# A nanobody against growth inhibitor PemK

Our target was the growth inhibitor PemK from Sphingomonas.

Target sequence: MTDFRPGALARVPFPYVDKNRLSHRPAVVVAVVPDGPEGPLLWVLMVTSAENPRWPGDIDVIDNHAAVGLPAPSLIRTAKIATVAARDAEWRGDIGPDLWAAVCERLGRHAQAWQSA

Starting nanobody, numbered sequentially along the chain: QVQLAESGGGLVQAGGSLRLSCAASGRISAFLGMGWFRQAPGKERDFVAGIFNLDGRLYYADSVKGRFTITRDNYKNTLYLQMDSLKPEDTAVYYCKGVTLNTRTNKLYPVWGQGTLVTVSS

Structure prediction before any mutation:
Amino acid sequence: MTDFRPGALARVPFPYVDKNRLSHRPAVVVAVVPDGPEGPLLWVLMVTSAENPRWPGDIDVIDNHAAVGLPAPSLIRTAKIATVAARDAEWRGDIGPDLWAAVCERLGRHAQAWQSA
Amino acid sequence: QVQLAESGGGLVQAGGSLRLSCAASGRISAFLGMGWFRQAPGKERDFVAGIFNLDGRLYYADSVKGRFTITRDNYKNTLYLQMDSLKPEDTAVYYCKGVTLNTRTNKLYPVWGQGTLVTVSS
């Protein structure tokens, strides 16, 4: 079993439209949460095509997509965290320190918003 | 749902020190961020200090910088607030807050403790 770390790139099941037909999508691992009912859980940010409309907080992976293991120009969507089982994920690479710092900066902005009561 | 419980409040003279604890009923790694807030009588609940769990980044309200230190212990699942050089204006009920993900809805939401009273006499 691959040990995931924050900053890993994975392919994860995405049962969004058709639960009987699993499609796999790229995602960035932001946390490994131990003690899930069927092993560790991953908190992930979904990665989508750069052709899709931008959301606030998206991080562009345009000129460097191949270097991080993405087949096409992409967006790391920091606005929404999802949960997947680690056993269902396939390791594909690491986004590297620059992209990881950008992820932390974007998610850190959400933590500053939590400073209000 | 993970619950938070504060302890360590009490009476202390100005210039004194106190350490607050916030014990989690589960793993504090289940929080994206955690922090301390305080509410003085008749006032709004105000931010005191916070930690972003992914990279350990710390945040402090200006009124407490240099006097208060936030820390965490992942093995004891406890968040701490070391309060030094206390002033009467620090008198308040102190609350622990954690922000976590609902795994069914994938929405972030806050978890609050019940509070612990700190009274600083002049």

Every structure and outcome here came from a computer prediction, and none from the bench.

## CDR3 and CDR1

We began with L101H in CDR3. The starting design had no reliable pose, so Leu101 had no contacts to speak of. Introducing histidine gave a decline in predicted binding. This mutant could not be placed either, so contacts offered no explanation.

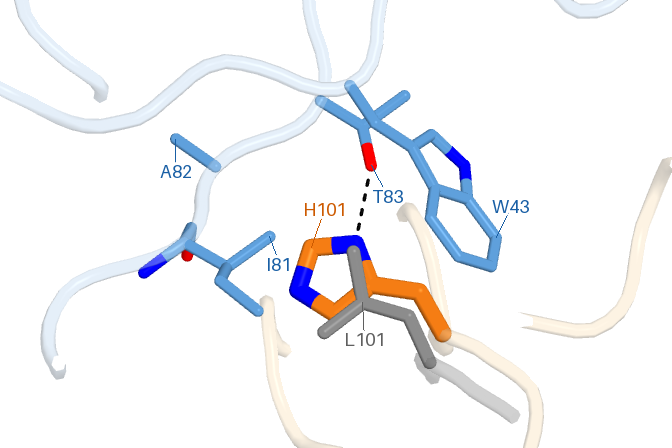
L101H near the target's Trp43, Ile81 and Thr83, with the old side chain gray, the new one orange and target residues blue. Dashes in these pictures mark polar contacts in a single prediction; only those that persist from model to model count as bonds in the text.

Next came A30P in CDR1, where the alanine likewise had no defined partner. This mutation greatly improved predicted binding and became the baseline. Now we had a pose, with Pro30 against the target's Val33 and Trp43. Proline's ring probably both stiffened the loop and suited those nonpolar strand residues.

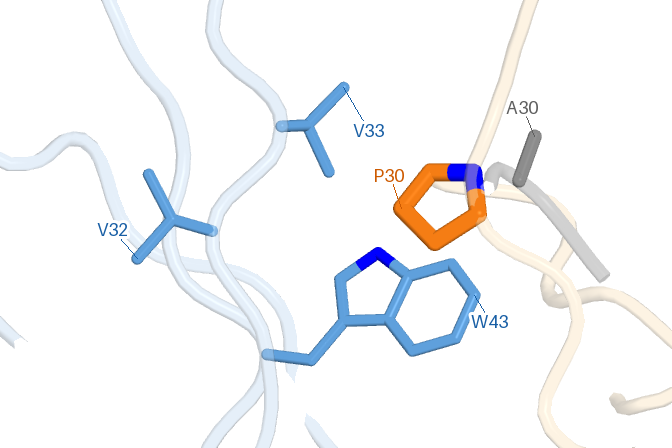
A30P beside the target's Val32, Val33 and Trp43.

## The helix and the strands

F52N replaced a CDR2 phenylalanine that lay on the target's helix at Cys104, Leu107, Gly108 and Ala111. The modelled association was stronger, and we kept the mutation. Asn52 hydrogen-bonded to the backbone of Cys104, while the binder's Leu54 reached Cys104 and its Leu108 reached Ile81. The binder's Arg57 and Lys97 lost backbone hydrogen bonds, and its Trp112 left Ala117. Perhaps the smaller residue let the binder settle more comfortably.

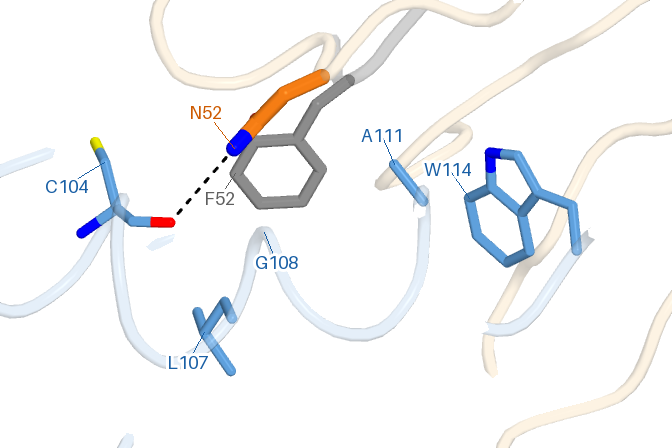
F52N with the target's Cys104, Leu107, Gly108 and Ala111.

Then we had Y59T/L101Y/T103L. Tyr59 had no stable partner, but in CDR3, Leu101 rested on the target's Trp43 and Ile81, and Thr103 on Trp43 and Thr83. The result was a large loss in predicted affinity, with no dependable pose. Larger residues may have crowded the strands, though we couldn't separate the three mutations.

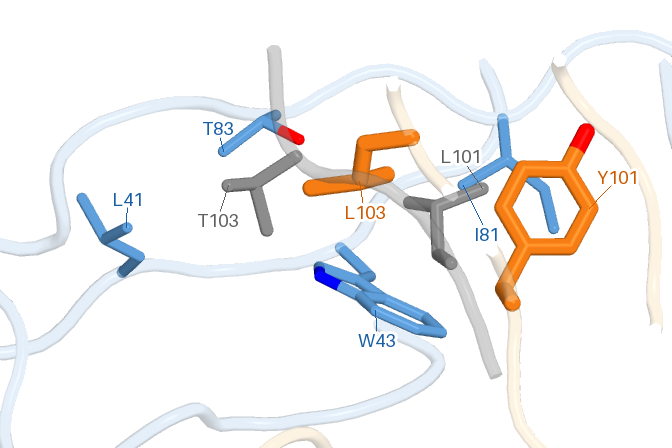
L101Y/T103L by the target's Trp43, Ile81 and Thr83.

What about P30R? The proline touched the target's Ala31, Val33 and Trp43. Carrying arginine, the binder was predicted to be badly impaired. Arg30 kept Val33 and formed a salt bridge with the target's Asp35, but lost the other two partners. The charge pair apparently couldn't replace the ring's fit.

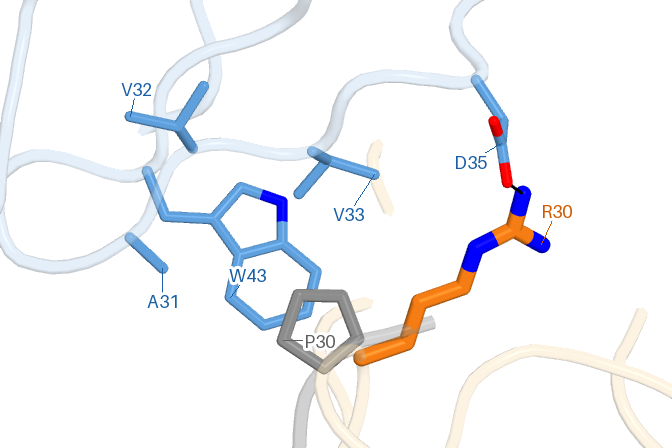
P30R with the target's Ala31, Val33, Asp35 and Trp43.

In CDR2, L54F enlarged a leucine sitting on the target's Cys104 and Leu107. What we got was a decline in computed binding. Phe54 kept both contacts and added Val30, yet the binder's Asn106 and Leu108 came away from Ile81. Extra bulk here may have tilted CDR3 off its strand.

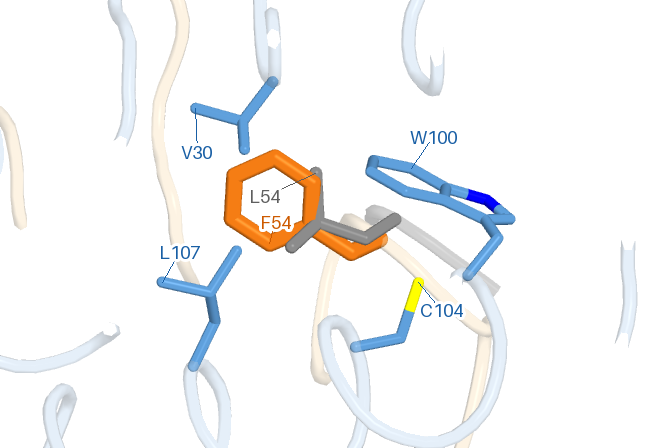
L54F with the target's Val30, Cys104 and Leu107.

P30A swapped the ring on the target's Ala31, Val33 and Trp43 for the original alanine. It severely impaired predicted binding, and the pose became uncertain again. Even with Asn52 present, the interface seemed to depend on proline.

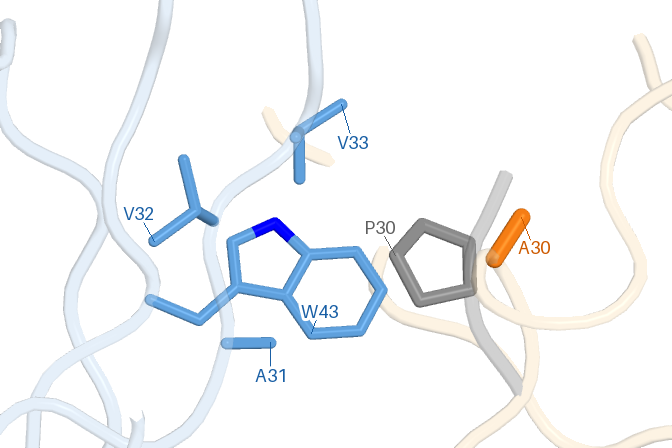
P30A near the target's Ala31, Val33 and Trp43.

N106T altered a CDR3 asparagine that lay against the target's Ile81 and Ala82 and hydrogen-bonded to Thr83, backbone included. In this mutant, the modelled interaction was weaker than in the baseline. Thr106 only grazed Ile81. Threonine is polar too, but it probably lacked the amide's reach and geometry.

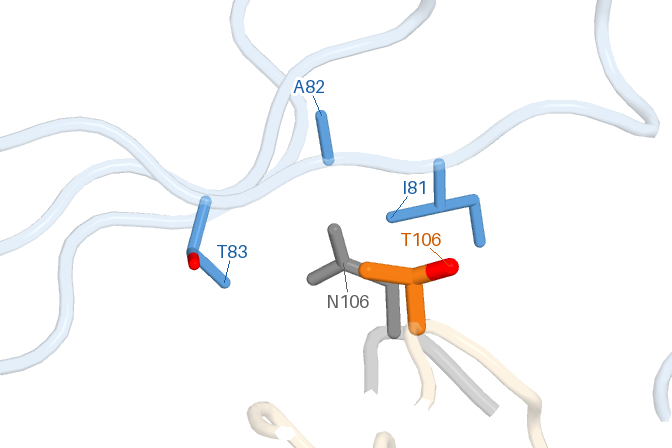
N106T with the target's Ile81, Ala82 and Thr83.

## Around the target's Cys104 and Trp114

G33M put a side chain on a CDR1 glycine that just brushed the target's Trp114. The prediction was a loss in affinity. Yet Met33 contacted Gly108, Ala111 and Trp114, and the binder's Phe37 and Arg45 gained contacts on the target's tail. The contacts didn't explain the loss, though methionine may have been too long to fit comfortably.

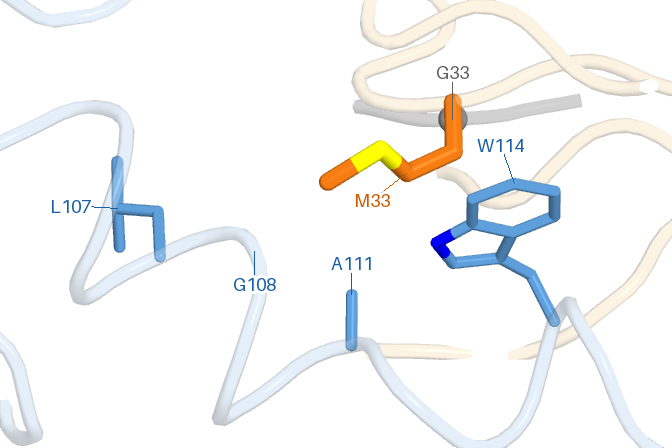
G33M with the target's Gly108, Ala111 and Trp114.

N52P changed the residue hydrogen-bonded to the target's Cys104 backbone. With proline there, the binder fared far worse in predicted binding and had no trustworthy pose. Proline cannot donate a hydrogen bond, but the earlier phenylalanine had supported a pose without one, so I suspect a distorted CDR2 as well.

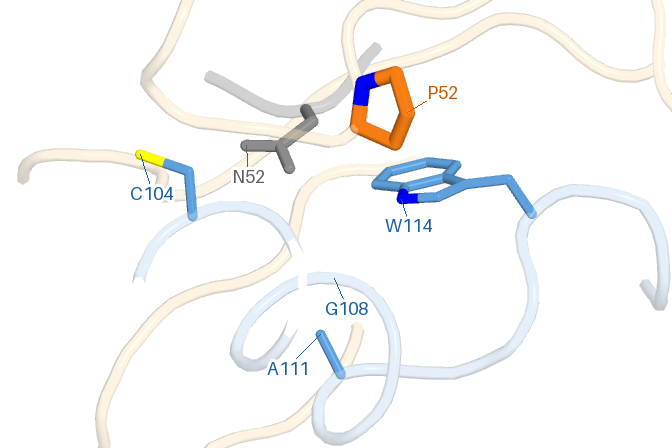
N52P near the target's Cys104, Gly108 and Ala111.

N52A/L54N/Y59F changed that same asparagine, the leucine on the target's Cys104 and Leu107, and a tyrosine with no lasting contact. Together they brought a steep decline in predicted binding, and the pose was lost. Removing both a hydrogen bond and nonpolar packing from the helix was a plausible cause, but no single mutation could be blamed.

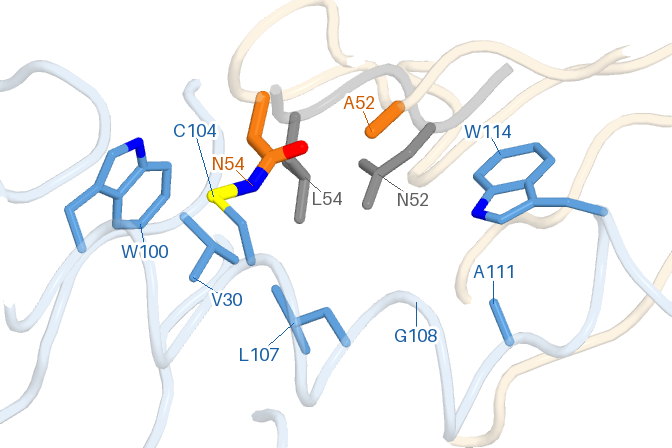
N52A/L54N near the target's Cys104 and Leu107.

N53L replaced a CDR2 asparagine with no consistent target partner. It had essentially no effect on predicted binding, and the baseline stayed. Leu53 found no partner either, presumably because this position lay outside the interface.

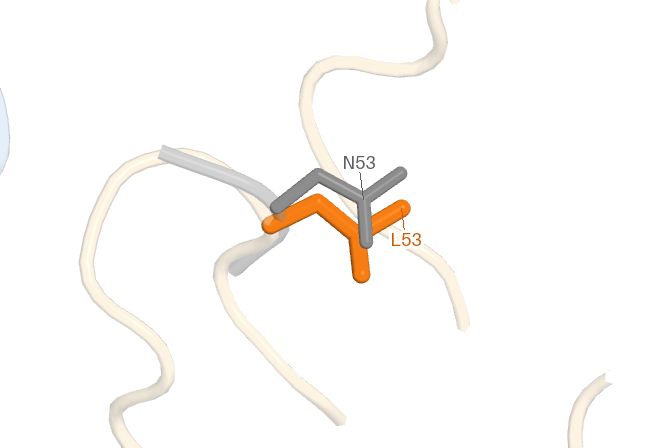
N53L, with no target residue close enough to be drawn.

## Around the target's Trp43 and Ile81

I28L/S29D/K97R changed three residues that made only glancing contact, with the target's Val33, Trp43 and Ala113 respectively. The computed association was much weaker, and no pose could be assigned with confidence. Aspartate's charge may have been unwelcome beside Trp43, although the other mutations could equally have been responsible.

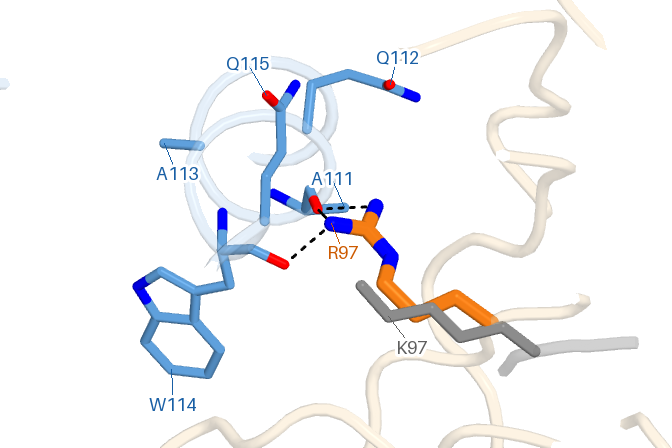
K97R near the target's Gln112, Ala113 and Gln115.

S29M took that serine at the edge of the target's Trp43 on its own. We saw a gain in predicted affinity, making this the new baseline. Met29 lay across the target's Val33 and Trp43, and the binder's Thr103 picked up Leu41. A flexible, nonpolar chain likely covered surface that serine had been too short to reach.

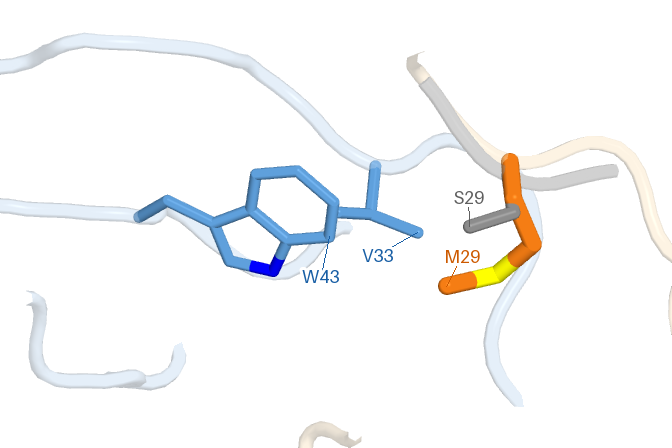
S29M with the target's Val33 and Trp43.

L108F enlarged a CDR3 leucine that by now only skimmed the target's Ile81. Carrying phenylalanine, the binder was impaired in modelled binding. Phe108 sat more firmly on Ile81, but the binder's Lys97 lost Trp114 and its Thr103 lost Trp43. As at position 54, a bigger ring seemed to cost contacts elsewhere.

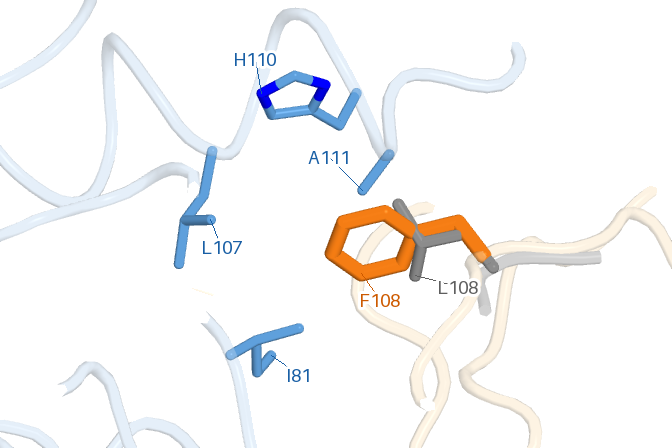
L108F with the target's Ile81, Leu107, His110 and Ala111.

In L32I/G33V/R57K, the old leucine rested on the target's Trp43, the glycine brushed Trp114, and the arginine had no regular partner. The combination improved predicted binding and became the baseline. Ile32 bridged Trp43 and Leu107, the binder's Val33 met Ala111 and Ala113, and Lys57 remained free.

Elsewhere, the binder's Val99 moved from Trp114 to Ala111, Lys97 traded Trp114 for a hydrogen bond to the Gln115 backbone, and Phe47 left Gln115. Compact valine may have fitted where methionine hadn't, but the credit belonged to the set.

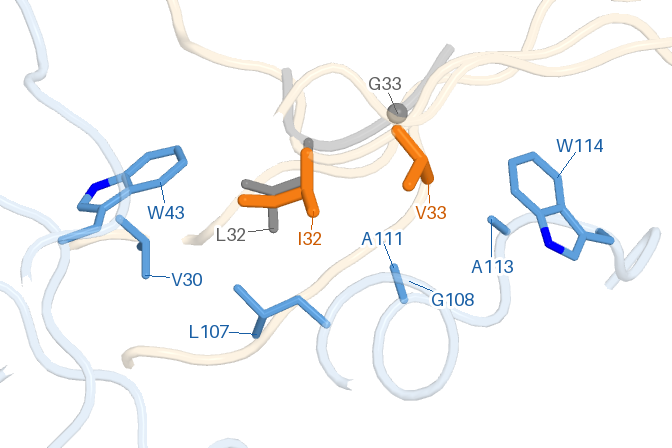
L32I/G33V with the target's Trp43, Leu107, Ala111 and Ala113.

## The edge of CDR2

D55N neutralized an aspartate lying against the target's Cys104. It left predicted binding about the same, and we didn't keep it. Asn55 held that contact, although the binder's Ile32 slipped off Trp43. The charge seemed to matter little.

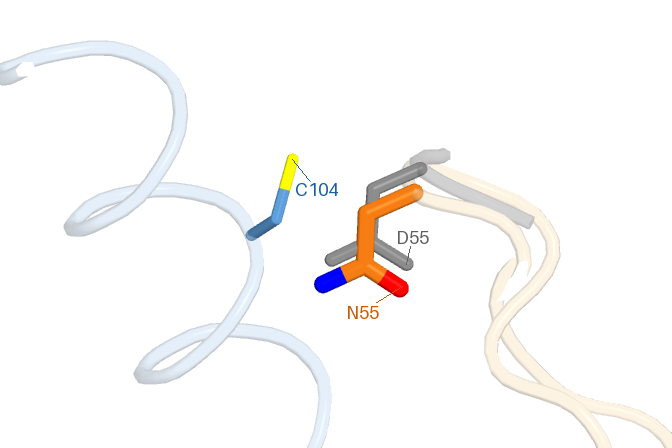
D55N beside the target's Cys104.

Y59F removed the hydroxyl from a tyrosine that now touched the target's Trp114. The modelled interaction was about as strong as in the baseline, which stayed in place. Phe59 lost that contact, and the binder's Lys97 lost its bond to Gln115, suggesting that neither was essential.

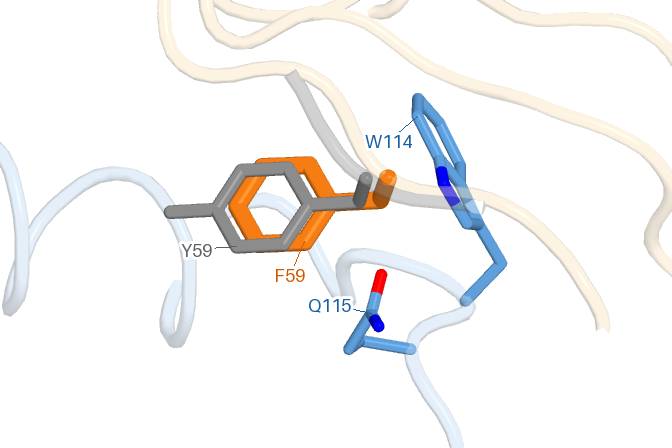
Y59F near the target's Trp114 and Gln115.

## The whole interface

The best design carried S29M/A30P/L32I/G33V/F52N/R57K. It had a confident pose and far better predicted binding than the start.

Final sequence: QVQLAESGGGLVQAGGSLRLSCAASGRIMPFIVMGWFRQAPGKERDFVAGINNLDGKLYYADSVKGRFTITRDNYKNTLYLQMDSLKPEDTAVYYCKGVTLNTRTNKLYPVWGQGTLVTVSS

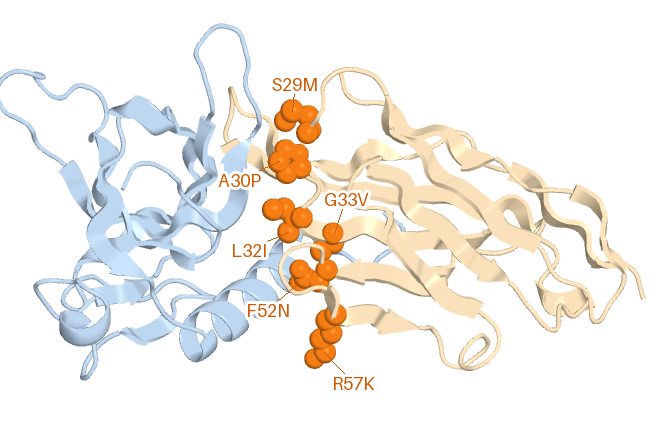
The final complex, with the target pale blue, the binder pale orange and side chains that differ from the start as orange spheres.

So what did this target want? Above all, the predictions favored nonpolar cover around its Trp43, supplied by the binder's Met29, Pro30, Ile32 and Leu101, with Thr103 alongside. Proline at 30 stood out, since neither alanine nor arginine could stand in for it.

They also favored an asparagine on each side of that patch: Asn52 bonding to the backbone of the target's Cys104, and Asn106 bonding to its Thr83. Along the helix, the preferred design used modest aliphatic side chains, namely the binder's Leu54, Val33, Val99 and Leu108. The target's tail lay against the binder's Lys97 and framework residues Phe37, Arg45, Phe47 and Trp112, though none of these was tested alone. Binder positions 53, 55 and 59 tolerated the single substitutions tried.

The predictions argued against proline at binder position 52, threonine at 106, phenylalanine at 54 or 108, and methionine at 33. Those last three all made fuller local contact and still lowered predicted binding, so a side chain had to suit the whole interface to be worth keeping.